A binder for the nuclear transport factor 2 family protein from Mucilaginibacter faces a problem of mixed chemistry. The site combines hydrophobic side chains, which favor burial, with charged and polar groups, which are costly to strip of water unless they find new partners. Every binding effect described here was inferred by computation, as were the structures; none was observed.

Target sequence: MKKKILITCLMWVLGGALVNATPDREGRMYDKVIKTFIESHMTSAYQKLNSVLADNAVFKLSRGEGILVQTKSALVEQLKKEPAINQNCDYSYDIMAESDAIVIAKVNFFYPDGVQENYLMLERNPDKEWKIANVYKMFPAKQEVNDTRGLVSK

Starting binder: GVKETLRNLGKMNQSEQADALFELLDAIRKAAEEDPENAEKYDREEEAVLMLYRVAMFLGPLTDESIERAIEYLREGE

Co-folded model of the target and the binder:
Amino acid sequence: MKKKILITCLMWVLGGALVNATPDREGRMYDKVIKTFIESHMTSAYQKLNSVLADNAVFKLSRGEGILVQTKSALVEQLKKEPAINQNCDYSYDIMAESDAIVIAKVNFFYPDGVQENYLMLERNPDKEWKIANVYKMFPAKQEVNDTRGLVSK
Amino acid sequence: GVKETLRNLGKMNQSEQADALFELLDAIRKAAEEDPENAEKYDREEEAVLMLYRVAMFLGPLTDESIERAIEYLREGE
Repeated sequence: MKKKILITCLMWVLGGALVNATPDREGRMYDKVIKTFIESHMTSAYQKLNSVLADNAVFKLSRGEGILVQTKSALVEQLKKEPAINQNCDYSYDIMAESDAIVIAKVNFFYPDGVQENYLMLERNPDKEWKIANVYKMFPAKQEVNDTRGLVSK
Repeated sequence: GVKETLRNLGKMNQSEQADALFELLDAIRKAAEEDPENAEKYDREEEAVLMLYRVAMFLGPLTDESIERAIEYLREGE
């Protein structure tokens, strides 16, 4: 079994911290990083993606028992070759955990046929810039629908 | 074959595409281990699948254009 989804374990960390701090400039800076990540997805903007990923960032896709790892460079170089497309999806994001140097955010892209869940691990580097150090991408394997009787047909 | 599997991706949703690409990648890698004399063929097949998997991993449902690009990449190696 190699299905070690660290993101799930991290969600349990959220239960104890009630920080109602006024937004500071560092909070706004990581917020801009998350929004730029979303924009890069929504418009296939590989330059925006490149700008917000740490140099050694990786994407990990969990599928069944396997994990496929893609480096920043492999992903960005592939996106350069793709036509620019605008995604037909809605999005949301939430801050799951926050410290002075680490932010964990969940970004969801809602498509008609499913949701792409992305857990972003952001870190502040020594130059006080926020970058995405890792992205964990999941498709929920079994979505529960409260009323599926009218939606069973193809 | 690999090309036929790729042609079918356009009929799938994003979750099905990811499953199909992952299974195909695994099958190609196993075939390469069992048949090292055809390494160049399997390397090209693997790269075609990875081209699509990178797009699917980041962008979501594959377009017909992306699928056809991977198929053409395979044809160029024949």

Each step was compared with the baseline, the best design up to that point.

## Step 1: Positions 65 and 69

E65Q+R69L was predicted to impair binding. Binder Glu65 had rested against target Pro83, and binder Arg69 had formed a salt bridge with target Glu82. The variant could not be placed reliably on the target, so its contacts offered no explanation. The starting design remained the baseline.

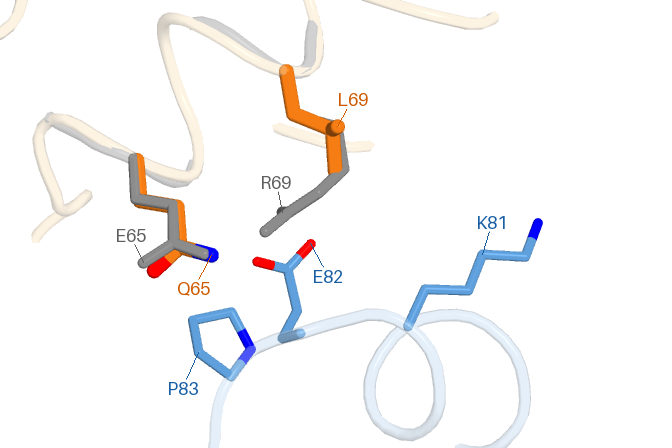
E65Q+R69L overlaid on the earlier pose near target Lys81, Glu82 and Pro83, with old side chains gray, new ones orange and target residues blue. Each close-up shows one of several predicted models, with close polar atoms joined by dashes; only those that persist from model to model count as bonds in the text.

## Step 2: Position 59

L59T left predicted affinity about the same and was not kept. The binder's loop leucine had packed against target Ser44 and Leu79, which the smaller threonine only grazed. That packing apparently contributed little.

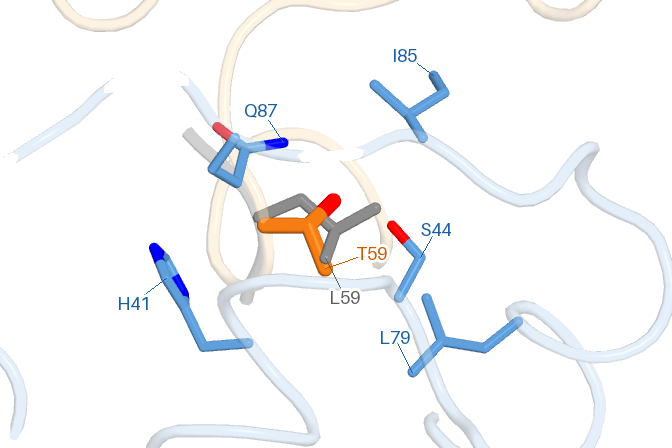
L59T near target His41, Ser44 and Leu79.

## Step 3: Positions 22 and 61

With F22Y+P61S, the modelled interaction held steady, as did the baseline. In binder helix 2, phenylalanine had touched target Gly66; tyrosine hydrogen-bonded to that residue's backbone and packed against target Arg63 and Gly64. In the binder loop, serine lost proline's contact with target Tyr111. Gains and losses may have cancelled.

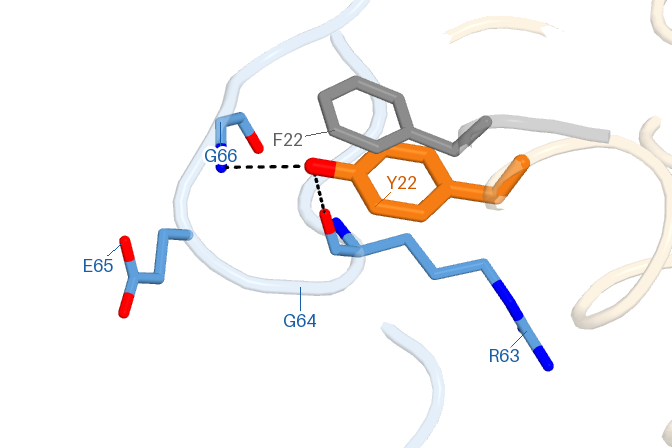
F22Y beside target Arg63, Gly64 and Gly66.

## Step 4: Positions 57 and 61

M57I+P61F made no appreciable difference to predicted binding and was set aside. Like the methionine before it, binder Ile57 in helix 3 packed against target Phe59 and Leu61, suggesting that another hydrophobic side chain could serve there. Binder Phe61 contacted target Ile85 and Gln87 instead of Tyr111.

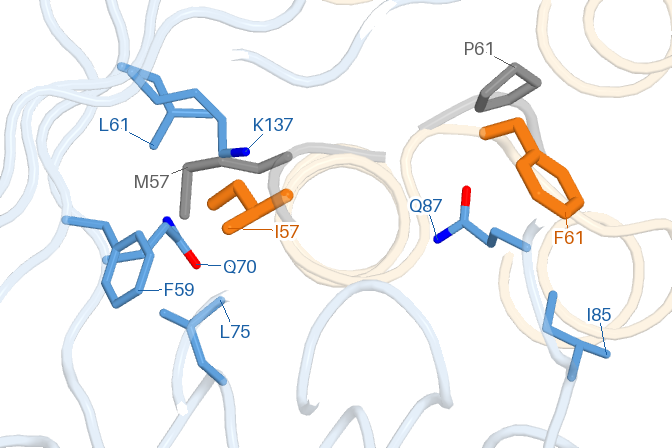
M57I+P61F among target Phe59, Leu61, Ile85 and Gln87.

## Step 5: Position 56

A56S was predicted to stabilize the complex and entered the baseline. Alanine in binder helix 3 had only brushed target Gln116, and serine did little more, also grazing target Lys137. Elsewhere, binder Gln14 gained a hydrogen bond to target Asp113, so the benefit may have been indirect.

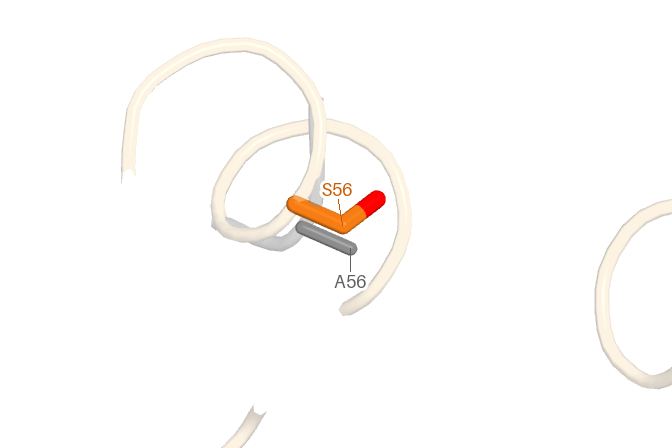
A56S, with no target residue close enough to be drawn.

## Step 6: Positions 19 and 65

The modelled interaction got weaker with D19M+E65D, which was discarded. Binder Asp19 in helix 2 had formed a salt bridge with target Arg63; methionine touched that arginine but could not balance its charge. The shorter binder Asp65 lost contact with target Pro83. Either loss could have contributed.

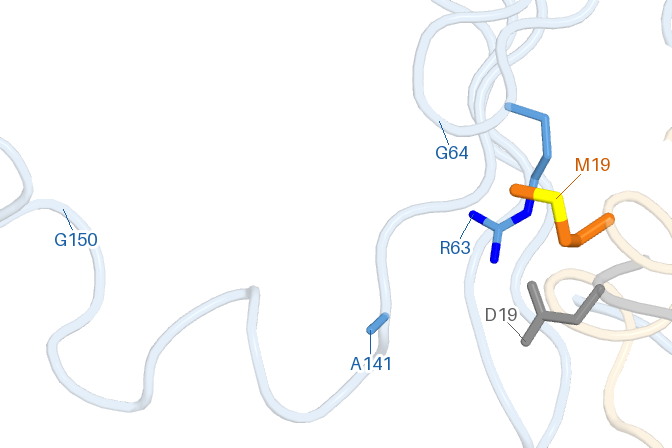
D19M near target Arg63 and Gly64.

## Step 7: Positions 55 and 59

V55E+L59R was expected to leave affinity essentially unchanged and was not adopted. Binder Val55 had packed against target Glu82, and glutamate now put like charges close together. Binder Arg59 exchanged leucine's packing for contact with target Ile85 and a hydrogen bond to the backbone of target Pro83, perhaps offsetting the repulsion.

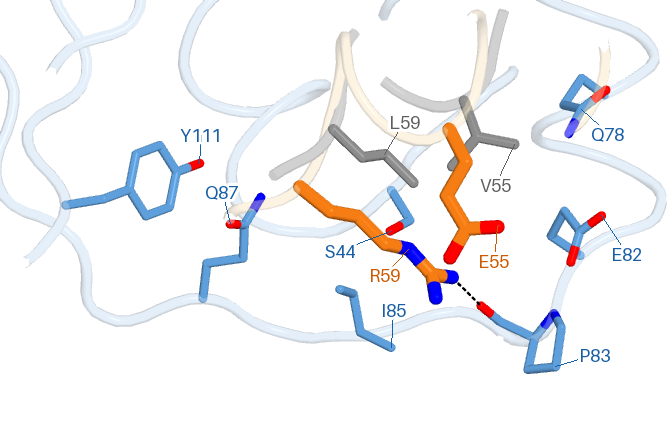
V55E+L59R near target Glu82, Pro83 and Ile85.

## Step 8: Positions 15 and 58

S15P+F58L was expected to enhance affinity, and both substitutions were carried forward. Binder Pro15 made a backbone hydrogen bond to target Arg63, which serine had barely reached in the baseline. Binder Phe58 had lain against target Phe37, Leu49, Phe59 and their neighbors; leucine packed against target Leu75 and Leu79, retaining the backbone hydrogen bond to target His41. Proline may have steadied the start of helix 2, or leucine may have fitted more easily.

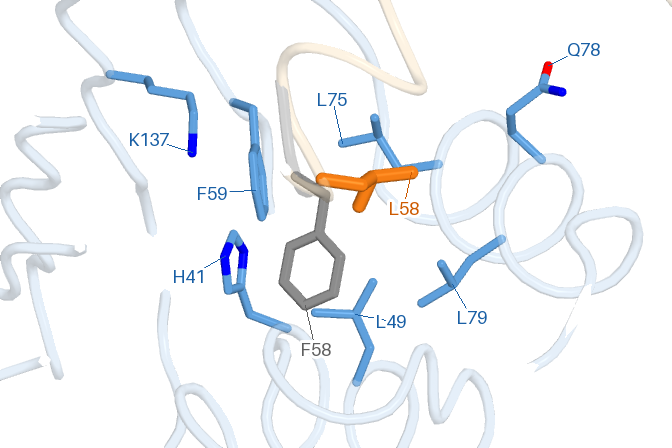
F58L among target His41, Leu49, Phe59, Leu75 and Leu79.

## Step 9: Positions 19 and 56

D19A+S56H was predicted to destabilize the complex, so the baseline stood. Binder Ala19 could not maintain the salt bridge to target Arg63, while binder His56 pressed against target Phe139, which serine had only skimmed. As in step 6, losing the aspartate accompanied weaker predicted binding, suggesting that the charge pair mattered, although neither step isolated it.

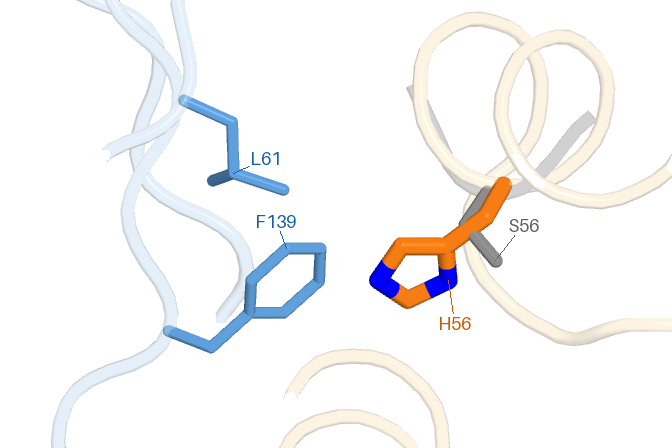
S56H near target Leu61 and Phe139.

## Step 10: Positions 64 and 69

With D64L+R69Y, the modelled interaction got much weaker, and the pair was dropped. Binder position 64 in helix 4 had no stable target contact before or after. Binder Tyr69 gave up the salt bridge to target Glu82 and scarcely reached target Lys81. These contacts could not show which substitution was responsible.

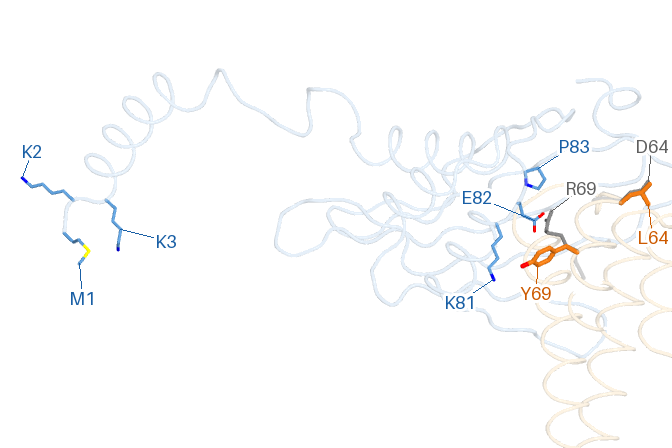
D64L+R69Y with target Lys81, Glu82 and Pro83.

## Step 11: Positions 53 and 55

Y53V+V55I was predicted to improve binding and gave a new baseline. Binder Val53 kept tyrosine's contact with target Leu68 but released target Leu61, while binder Ile55 touched target Gln78 and Glu82 just as valine had. Binder Phe22 gained packing against target Leu61, Ile67 and Leu68. Removing the bulky tyrosine may have let it settle onto this hydrophobic strand surface.

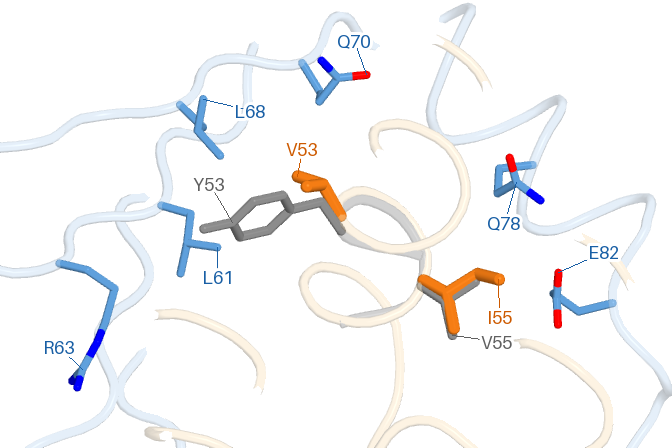
Y53V+V55I near target Leu61, Leu68, Gln78 and Glu82.

## Step 12: Positions 13 and 58

N13Q+L58M was expected to reduce affinity and was not retained. Binder Gln13 touched target Asp113 as asparagine had. Binder Met58 preserved leucine's contacts, including target Leu75 and Leu79, and added target Leu49. These contacts did not explain the decline.

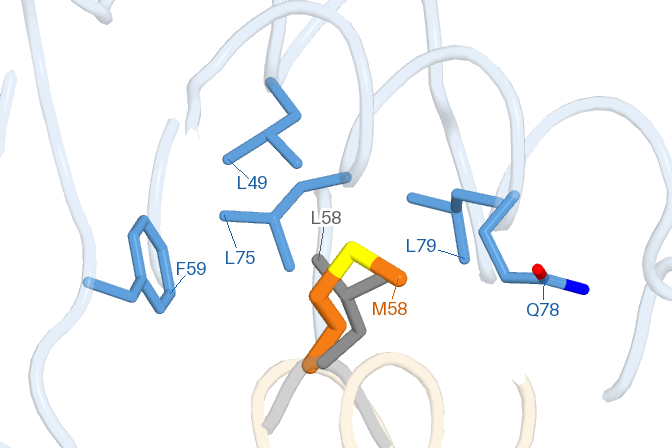
L58M among target Leu49, Leu75 and Leu79.

## Step 13: Positions 55 and 59

Predicted binding stayed level with I55V+L59G, leaving the baseline in place. Binder Val55 matched isoleucine's contacts with target Gln78 and Glu82. Binder Gly59 lost leucine's packing against target Ser44, Leu79 and Glu82 but kept the backbone hydrogen bond to target Gln116. Again, this side chain seemed dispensable.

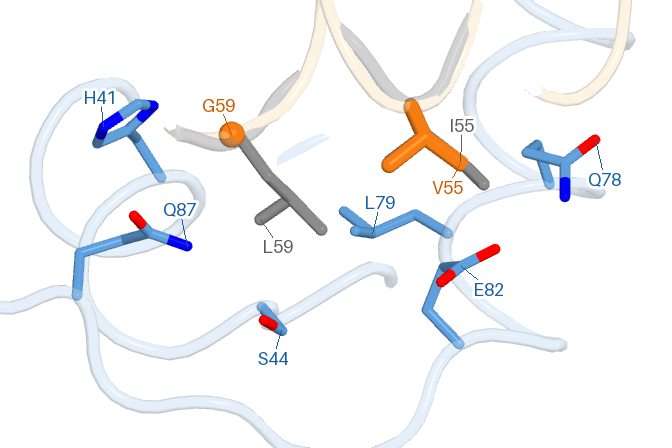
I55V+L59G near target Ser44, Gln78, Leu79 and Glu82.

## Step 14: Positions 55 and 69

The modelled interaction got stronger with I55V+R69A, which became the baseline and restored the original valine. Binder position 55 still packed against target Gln78 and Glu82. Binder Ala69 lost the salt bridge to that glutamate, but binder Ser66 regained a hydrogen bond to it. The bridge was therefore not essential, and its loss alone seemed unlikely to explain steps 1 and 10. Their bulkier replacements, or the accompanying substitutions, may have mattered more.

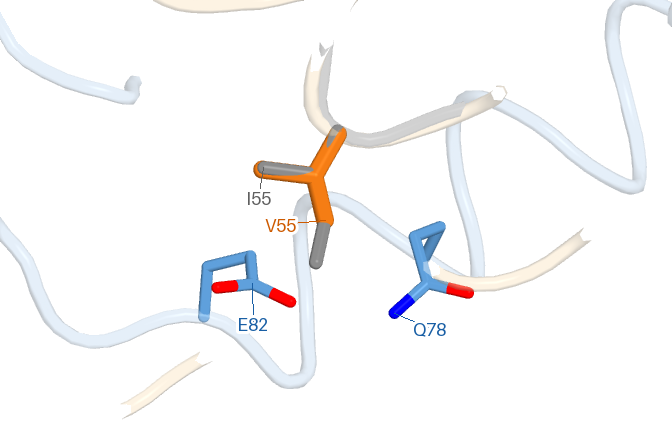
I55V beside target Gln78 and Glu82.

## Step 15: Positions 50 and 54

L50F+R54A was predicted to impair binding severely and was rejected. In helix 3, binder Phe50 packed against target Leu68 and Gln70, where leucine had made little contact. Binder Arg54, however, had hydrogen-bonded to target Gln70 and Gln78 while lying against target Ala74 and Leu75; alanine only touched Gln78. Losing this polar and nonpolar network was a plausible cause, though phenylalanine could have contributed.

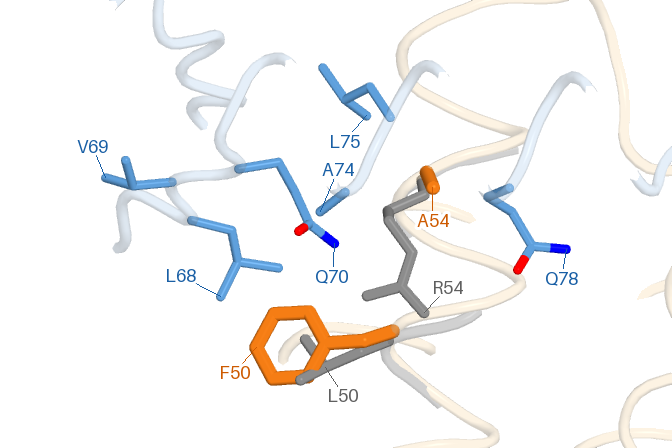
L50F+R54A near target Leu68, Gln70, Ala74 and Gln78.

## Step 16: Position 57

M57D was expected to reduce affinity sharply and was not kept. Binder Met57 had packed against target Phe59, Leu61, Leu68, Gln70 and Leu75. Aspartate lost the last three but formed a salt bridge with target Lys137. That bridge probably could not repay the lost packing and the cost of placing a charge among hydrophobic side chains.

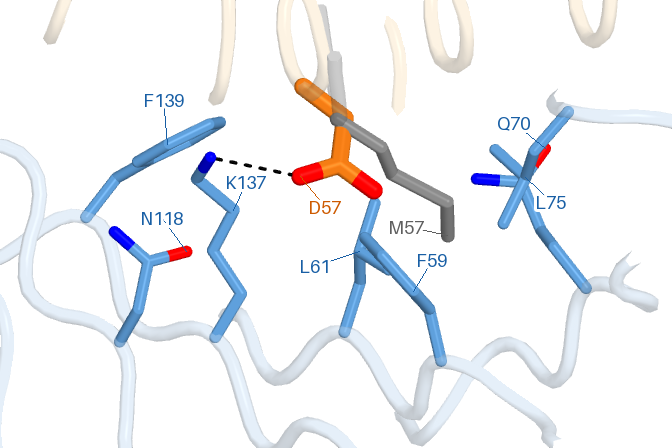
M57D among target Phe59, Leu61, Leu75 and Lys137.

## What the site favored

The best design came from step 14. It carried S15P, Y53V, A56S, F58L and R69A, and was predicted to bind far more strongly than the starting binder, with a confidently modelled interface.

Final binder: GVKETLRNLGKMNQPEQADALFELLDAIRKAAEEDPENAEKYDREEEAVLMLVRVSMLLGPLTDESIEAAIEYLREGE

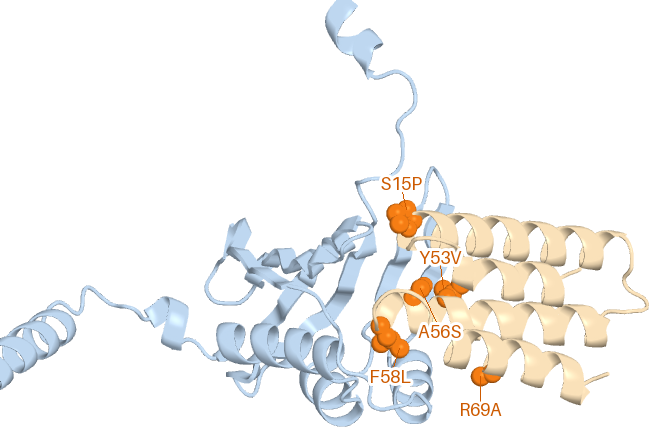
The final complex, with the target pale blue, the binder pale orange and side chains that differ from the start as orange spheres.

The predictions favored hydrophobic binder residues at the center: Met57 against target Phe59 and Leu61, Leu58 against target Leu75 and Leu79, and Phe22 with a small Val53 over target Leu68. Around them, they favored polar partners: binder Arg54 for target Gln70 and Gln78, binder Asp19 for target Arg63, and binder Gln14 for target Asp113 and Gln116. Serine suited binder position 56, proline 15, valine 55 and alanine 69, while position 59 tolerated varied side chains.

Much of this evidence came from paired substitutions. The clearest predicted hazard was a negative charge at binder position 57, even with a salt bridge available. More tentatively, the predictions argued against removing binder Arg54 or Asp19, or placing a bulky hydrophobic residue at binder position 69.